# Nanobody variants against the bleomycin resistance protein

The starting design is a 117-residue nanobody that sits across strands and adjoining loops of the bleomycin resistance protein from Pseudomonadota, using all three CDRs and part of its framework.

Target sequence: MHLGKVTPILRIFDEAKALEFYVDFLGFKVDWQHRFEANFPLYLQVSLGDCVLHLSEHHGDASPGSAVRIQAQGVDAYQQQLLAKDYRYAKPGVEATPWGSREMSIGDPFGNRLVFVEEGEG

Starting nanobody: EVQLVESGGGLVQPGRSLTLSCAASGFSISDFFLGWYRQAPGKQRELVAAITFISADYADSVKGRFTISRDNAKNSIYLQMNSLRPEDTALYYCAAFSPSRPGLEYWGQGTQVTVSS

The two are predicted to dock like this:
Amino acid sequence: MHLGKVTPILRIFDEAKALEFYVDFLGFKVDWQHRFEANFPLYLQVSLGDCVLHLSEHHGDASPGSAVRIQAQGVDAYQQQLLAKDYRYAKPGVEATPWGSREMSIGDPFGNRLVFVEEGEG
Amino acid sequence: EVQLVESGGGLVQPGRSLTLSCAASGFSISDFFLGWYRQAPGKQRELVAAITFISADYADSVKGRFTISRDNAKNSIYLQMNSLRPEDTALYYCAAFSPSRPGLEYWGQGTQVTVSS
Repeated sequence: MHLGKVTPILRIFDEAKALEFYVDFLGFKVDWQHRFEANFPLYLQVSLGDCVLHLSEHHGDASPGSAVRIQAQGVDAYQQQLLAKDYRYAKPGVEATPWGSREMSIGDPFGNRLVFVEEGEG
Repeated sequence: EVQLVESGGGLVQPGRSLTLSCAASGFSISDFFLGWYRQAPGKQRELVAAITFISADYADSVKGRFTISRDNAKNSIYLQMNSLRPEDTALYYCAAFSPSRPGLEYWGQGTQVTVSS
């Protein structure tokens, strides 16, 4: 058996706040979205590069407070870009770990945590 | 050819149970969101139960009595209906919606459920 990429499902509670954070701030694209009826909970896919996330307003799809670690390249440049956007609710920083990675941890508006991880040289 | 075919409907007394089945062919349900809808005579079609990949949601009128499930290996969708009431009388449809291709949806022909004394 060979397993492939993971698509995390993260719990959200508000479409506008999710789009502000994931699209306007982080730069993800909305790939598609779905509702069973007009006022029913939203489910959507967003992506940036090879990173694909699902965001769901459905109660049972995910618990709030999940964390994902995302392999990344160019974390320092990305952090500078995010800082330049002056997003009111997050000023992320990059930290060097004792094991040689550079990591940027960001909380979304719903209690989820994204950790962008750039590994050290091979 | 893409099809959704419902079965398991019939005439039942109030308080009894029925299981509806929906067999899909011509496509895999594993990438689809699935729902059961119903339409009573003279009324608009309404969502009864919905299931994403994991999460199930229900109309208030059926919560605690109906259960939707999916079996991706058998390419089938089910609706377990317990404690049936006369107001559950309707034509029941299964439906599949592609979340990655908005507007792509498949519907079955429906199966009649009649609940009467």

Numbering runs sequentially along each chain and follows no antibody scheme. Residues belong to the binder unless marked as the target's. None of these nanobodies has been made or assayed, so all structures and binding effects are predictions.

F33, L47, A50 and F97 gather around target F36, whose backbone forms a hydrogen bond with Y37. In CDR2, T52, S55 and D57 hydrogen-bond to the target loop spanning H58 to D61, while F53 rests against target Y43. In CDR3, P99 lies on target W32. Each mutant is compared with its parent, the best design up to that point.

## CDR2 and the surroundings of target F36

A50L/T52A changes an alanine that touches target F36 and a threonine that meets target H58 and hydrogen-bonds to target D61. In complex with the target, this mutant is predicted to have reduced affinity. It has no reliable modelled pose. Leucine may crowd target F36, and alanine lacks the hydroxyl for the hydrogen bond, but the two effects cannot be separated.

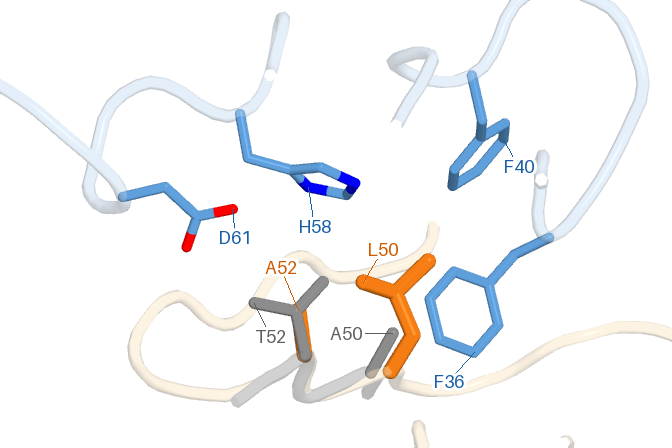
A50L/T52A is shown with old side chains in gray, new ones in orange, and target F36, F40, H58 and D61 in blue. In every panel, a dashed line is a polar contact in that particular model; some don't hold up in repeat predictions, and the text doesn't count them.

S55T/F97Y alters S55, which lies along target H58, G60 and D61 and bonds to the glycine's backbone, and F97, which contacts target H34 and F36. The predicted change in binding is a decrease. The mutant's placement is uncertain, and either the added methyl or the added hydroxyl could be responsible.

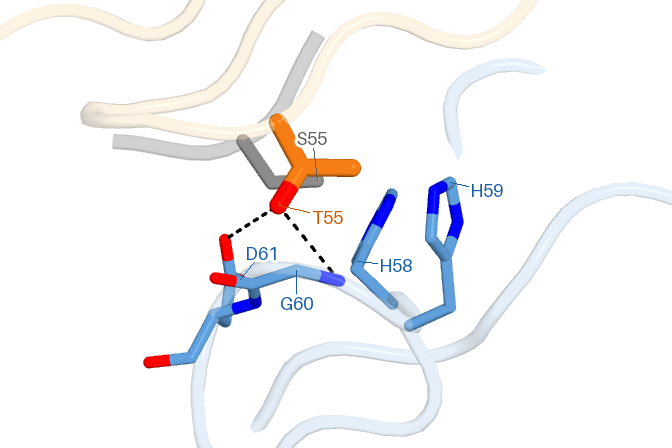
S55T is shown beside target H58, H59, G60 and D61.

T52Y/S55Y puts tyrosines in place of two small residues that hydrogen-bond to the target's H58 to D61 loop. The pair seems to hurt predicted binding. No dependable pose emerges, possibly because two rings cannot fit where short side chains approach the loop closely.

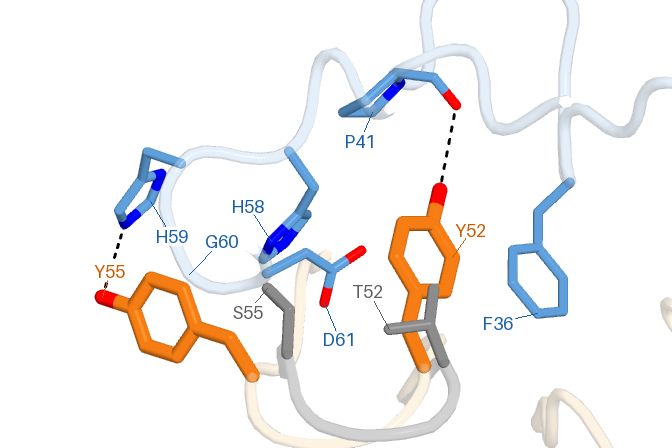
T52Y/S55Y is shown with target F36, P41 and H58 through D61.

I54F replaces an isoleucine that only grazes target G60 and D61. The swap is predicted to enhance affinity and is carried forward. F54 lies against target D61 and hydrogen-bonds to it through the binder's backbone. The broad ring probably reaches surface that the branched isoleucine misses.

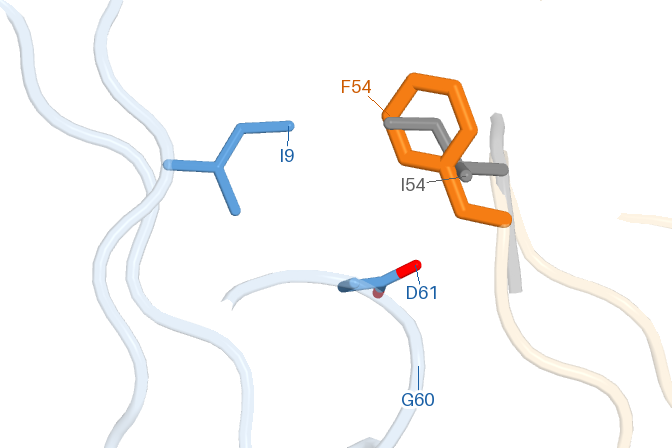
I54F is shown near target I9, G60 and D61.

D31N/G35S changes two CDR1 residues: D31, which has no lasting target contact, and G35, which just brushes target F36. Computed binding increases, and this mutant becomes the parent. N31 remains out of contact, while S35 now rests on target F36 and S100 meets target W32. Y37 loses its hydrogen bond, and L47 loses its contact with target F36 and its backbone bond to target E37. Serine may fill a small gap, although neither swap is tried alone.

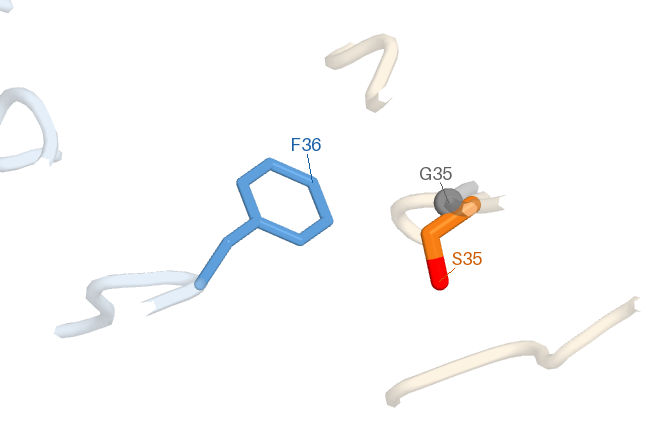
G35S is shown next to target F36.

## CDR2, CDR3 and the target's strands

S55Q/S100I replaces the serine bonded to target G60 and D61 and the serine touching target W32. In the prediction, the change hurts binding badly. The complex cannot be placed with confidence. Glutamine may be too long to keep the serine's close fit, in line with the other mutants at position 55, but isoleucine could also contribute.

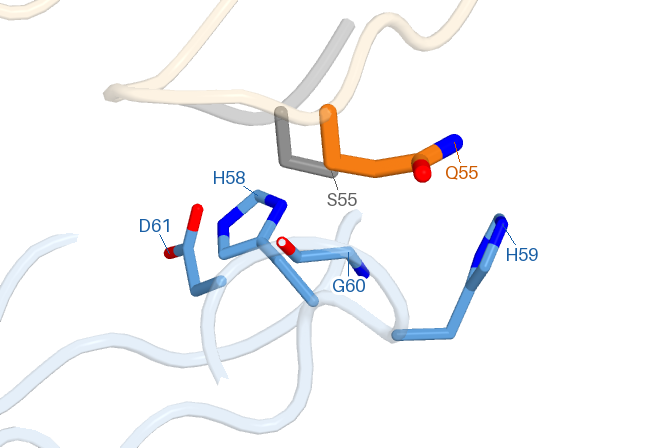
S55Q is shown beside target H58, H59, G60 and D61.

F53Y adds a hydroxyl to the ring that leans on target Y43. The swap is modelled as affinity-neutral, and the parent is kept. Y53 makes the same contact, suggesting that the ring does the work and the hydroxyl adds little.

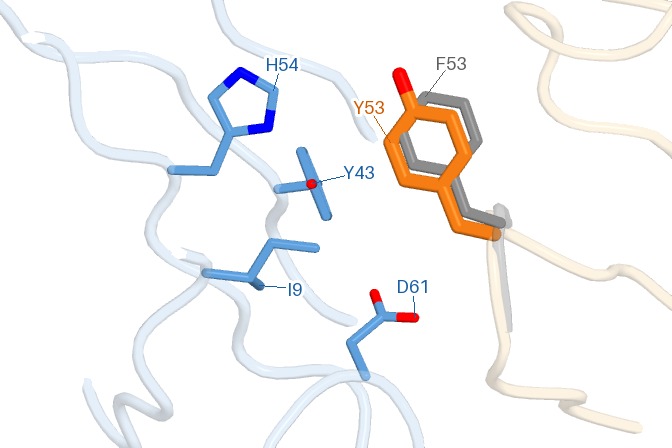
F53Y is shown among target I9, Y43, H54 and D61.

P99F/S100M alters P99, which in this parent touches target W32 and H34, and S100, which also meets target W32. The expected effect on binding is a large decrease. F99 stays on target W32 and adds a backbone hydrogen bond to it, but leaves target H34, and M100 makes no lasting contact. Y37 and L47 regain their starting contacts. Proline's rigid ring may be needed to shape CDR3, though the second swap clouds that inference.

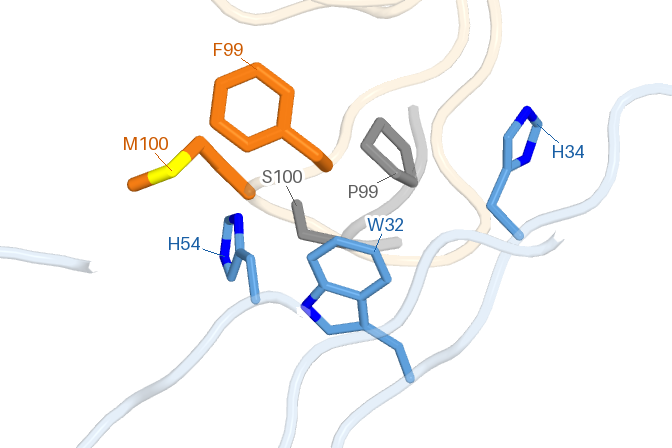
P99F/S100M is shown with target W32, H34 and H54.

A50M/F97L changes two residues that flank target F36. Together the swaps appear to do considerable harm to modelled binding. M50 reaches target F36 and F40, but L97 leaves target F36 and only skims target H34, and D57 loses its hydrogen bond to target H58. Bulk at position 50 may displace CDR2, the missing ring at 97 may leave a gap, or both.

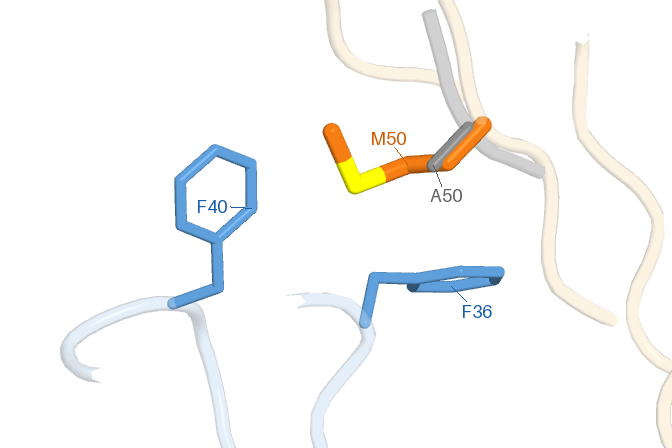
A50M is shown next to target F36 and F40.

F54M replaces a phenylalanine that now contacts target I9 and retains its backbone bond to target D61. The swap is predicted to reduce affinity sharply. There is no trustworthy pose from which to read contacts. Since methionine is also hydrophobic, the position probably depends on the ring's flat, rigid shape.

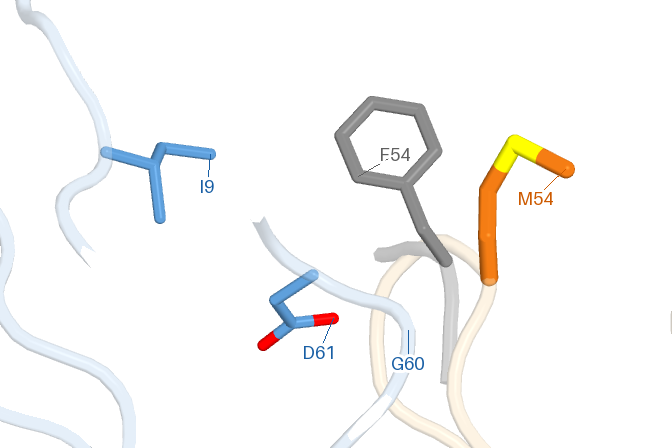
F54M is shown near target I9, G60 and D61.

F97W enlarges a ring that lies against target F36. Computed binding is essentially unchanged, so the parent keeps F97. W97 rests on target W32 and H34 instead, Y37 and L47 recover their starting contacts, and S100 parts from target W32. These gains and losses plausibly cancel.

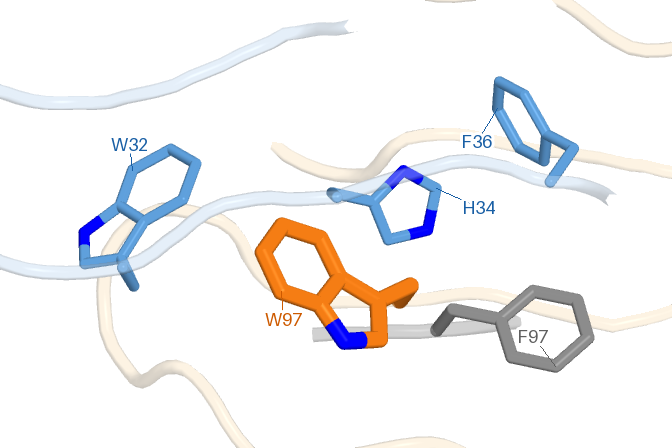
F97W is shown with target W32, H34 and F36.

A56T/P99V changes an alanine at the edge of target H59 and the proline on target W32 and H34. The pair seems to hurt predicted binding severely. T56 remains peripheral, while V99 touches target W32 and forms a backbone bond to it but loses target H34. The Y37 and L47 contacts return, yet F53 separates from target Y43, and F54 from target I9 and D61. Proline loss is a plausible cause, as in P99F/S100M, but again it is not isolated.

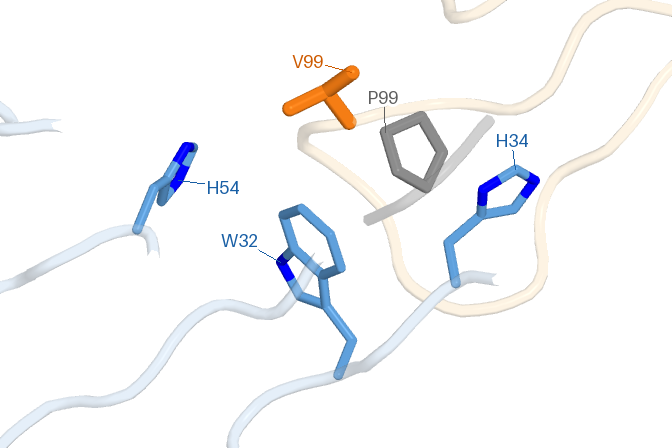
P99V is shown with target W32, H34 and H54.

F53Y/F54I modifies the ring on target Y43 and restores isoleucine where F54 engages target I9 and D61. This mutant is expected to have much lower affinity. Y53 keeps its contact and L47 regains target F36, but I54 hardly reaches target G60 and D61. Because F53Y alone is neutral in the predictions, losing the ring at position 54 is the likely cause.

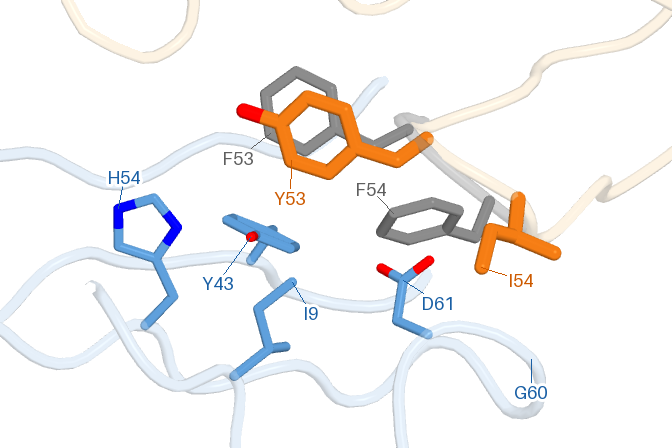
F53Y/F54I is shown among target I9, Y43, H54, G60 and D61.

F53W/S98L modifies the same ring on target Y43, along with a CDR3 serine that has no persistent target contact. The predicted change in binding is an increase, and both swaps pass into the parent. W53 spans target Y43 and H54, while L98 stays off the target. Y37 regains its bond to the backbone of target F36, and F54 loses its bond to target D61. The larger ring probably covers more of the strands, although an indirect effect of L98 cannot be excluded.

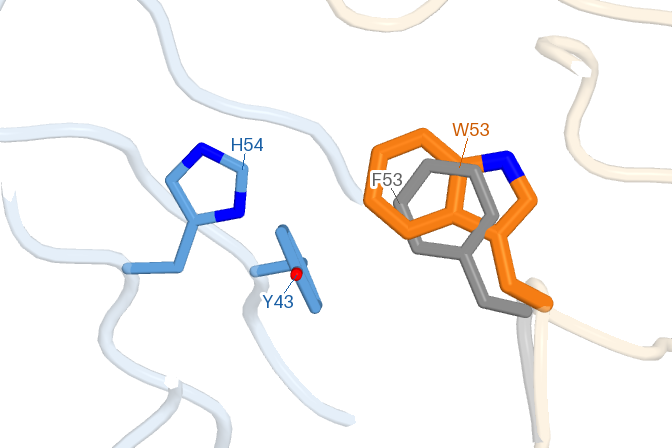
F53W is shown next to target Y43 and H54.

## CDR1 against target H34 and F36

F33Q puts a polar amide in place of a ring that contacts target H34, F36 and Y43. The swap appears to hurt computed binding greatly. No convincing pose is obtained. Glutamine is presumably a poor substitute for a flat, nonpolar surface among these aromatic residues.

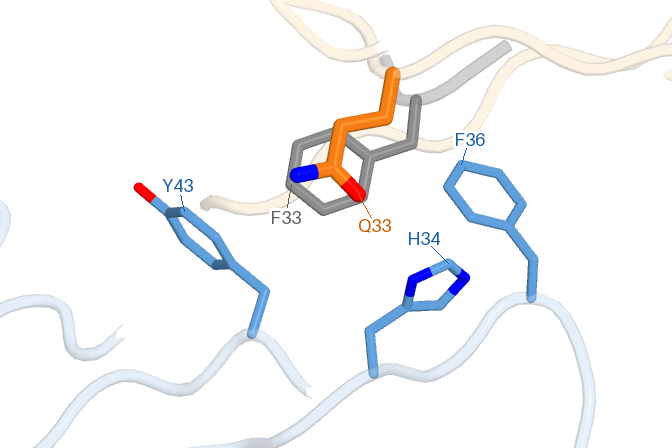
Binder F33Q is shown with target H34, F36 and Y43.

S35R replaces the serine against target F36 with a long, charged side chain. It is predicted to be strongly affinity-reducing. Binder R35 still touches target F36 and hydrogen-bonds to target H34, while T52 gains contact with target F36 and S55 adds bonds to target D61. However, Y37 loses its bonds to target F36 and E37, and F97 comes off target F36. Arginine probably disrupts the fit around that ring at a cost the new hydrogen bonds do not repay.

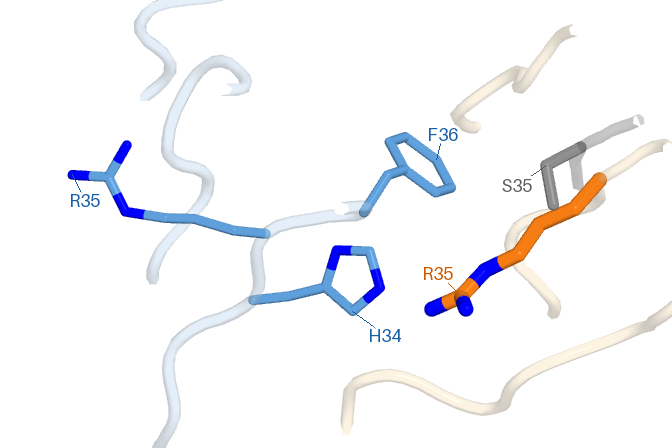
Binder S35R is shown with the target's own H34, R35 and F36.

L34F/S35L enlarges L34, which scarcely meets target F36, and S35, which sits directly against it. Modelled binding shows a large decrease. The pose is too uncertain to interpret. Crowding at position 35 would agree with S35R, but F34 could also disturb the nanobody's own packing.

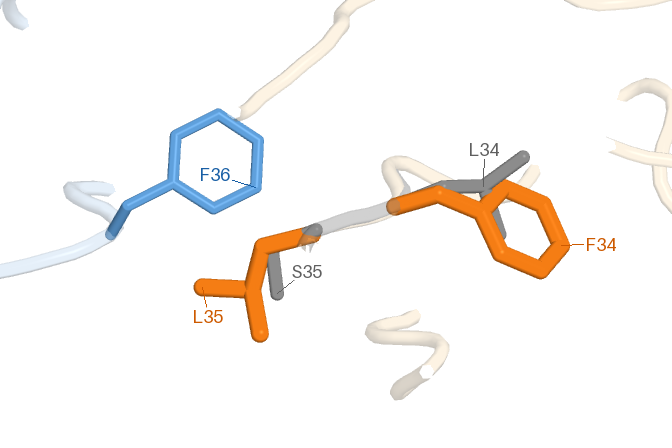
L34F/S35L is shown beside target F36.

S35T/S100D changes the serines that touch target F36 and W32, respectively. The pair seems to hurt predicted binding, and the parent is retained. Both new residues keep those contacts, but Y37 loses its bond to the backbone of target F36, and F97 no longer touches that residue. The same losses occur with S35R, suggesting that even an extra methyl crowds the site, though the charge on D100 may also matter.

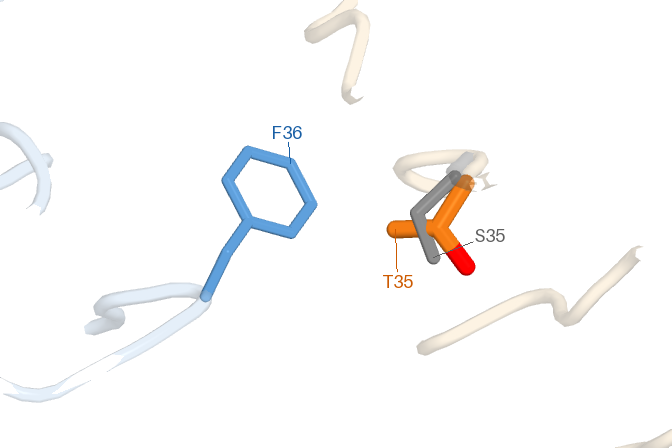
S35T is shown beside target F36.

## The interface as a whole

The best design carries D31N/G35S/F53W/I54F/S98L. It is predicted to bind far better than the starting design, and its interface is modelled with moderate confidence.

Final nanobody: EVQLVESGGGLVQPGRSLTLSCAASGFSISNFFLSWYRQAPGKQRELVAAITWFSADYADSVKGRFTISRDNAKNSIYLQMNSLRPEDTALYYCAAFLPSRPGLEYWGQGTQVTVSS

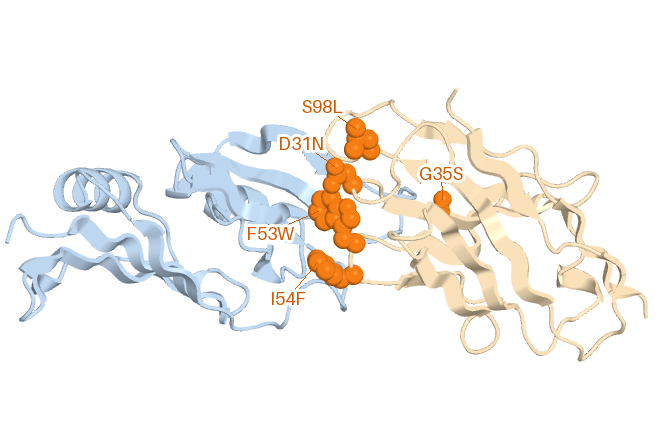
The final complex is shown with the target in pale blue, the binder in pale orange, and side chains that differ from the start as orange spheres.

The predictions favor a binder that encloses target F36 with aromatic rings and small side chains. That means phenylalanine at 33, serine at 35 and probably alanine at 50, with phenylalanine or tryptophan serving about equally at 97. Framework residues Y37 and L47 border this patch, but their contacts come and go without tracking predicted binding.

In CDR2, the predictions favor phenylalanine at 54, near target I9, and an aromatic residue at 53, where tryptophan, tried only alongside L98, covers target Y43 and H54. The short polar side chains of T52, S55 and D57 suit the target's H58 to D61 loop. In CDR3, P99 and S100 are preferred against target W32. The evidence at 50, 52, 55, 99 and 100 comes only from paired swaps, and that at 57 from contacts alone.

The changes to avoid, on these predictions, are removing the rings at 33 or 54, probably also those at 97 and 99, and adding bulk at 35, 50 or 55. An extra hydrogen bond is not expected to make up for a disturbed fit against the target's aromatic residues.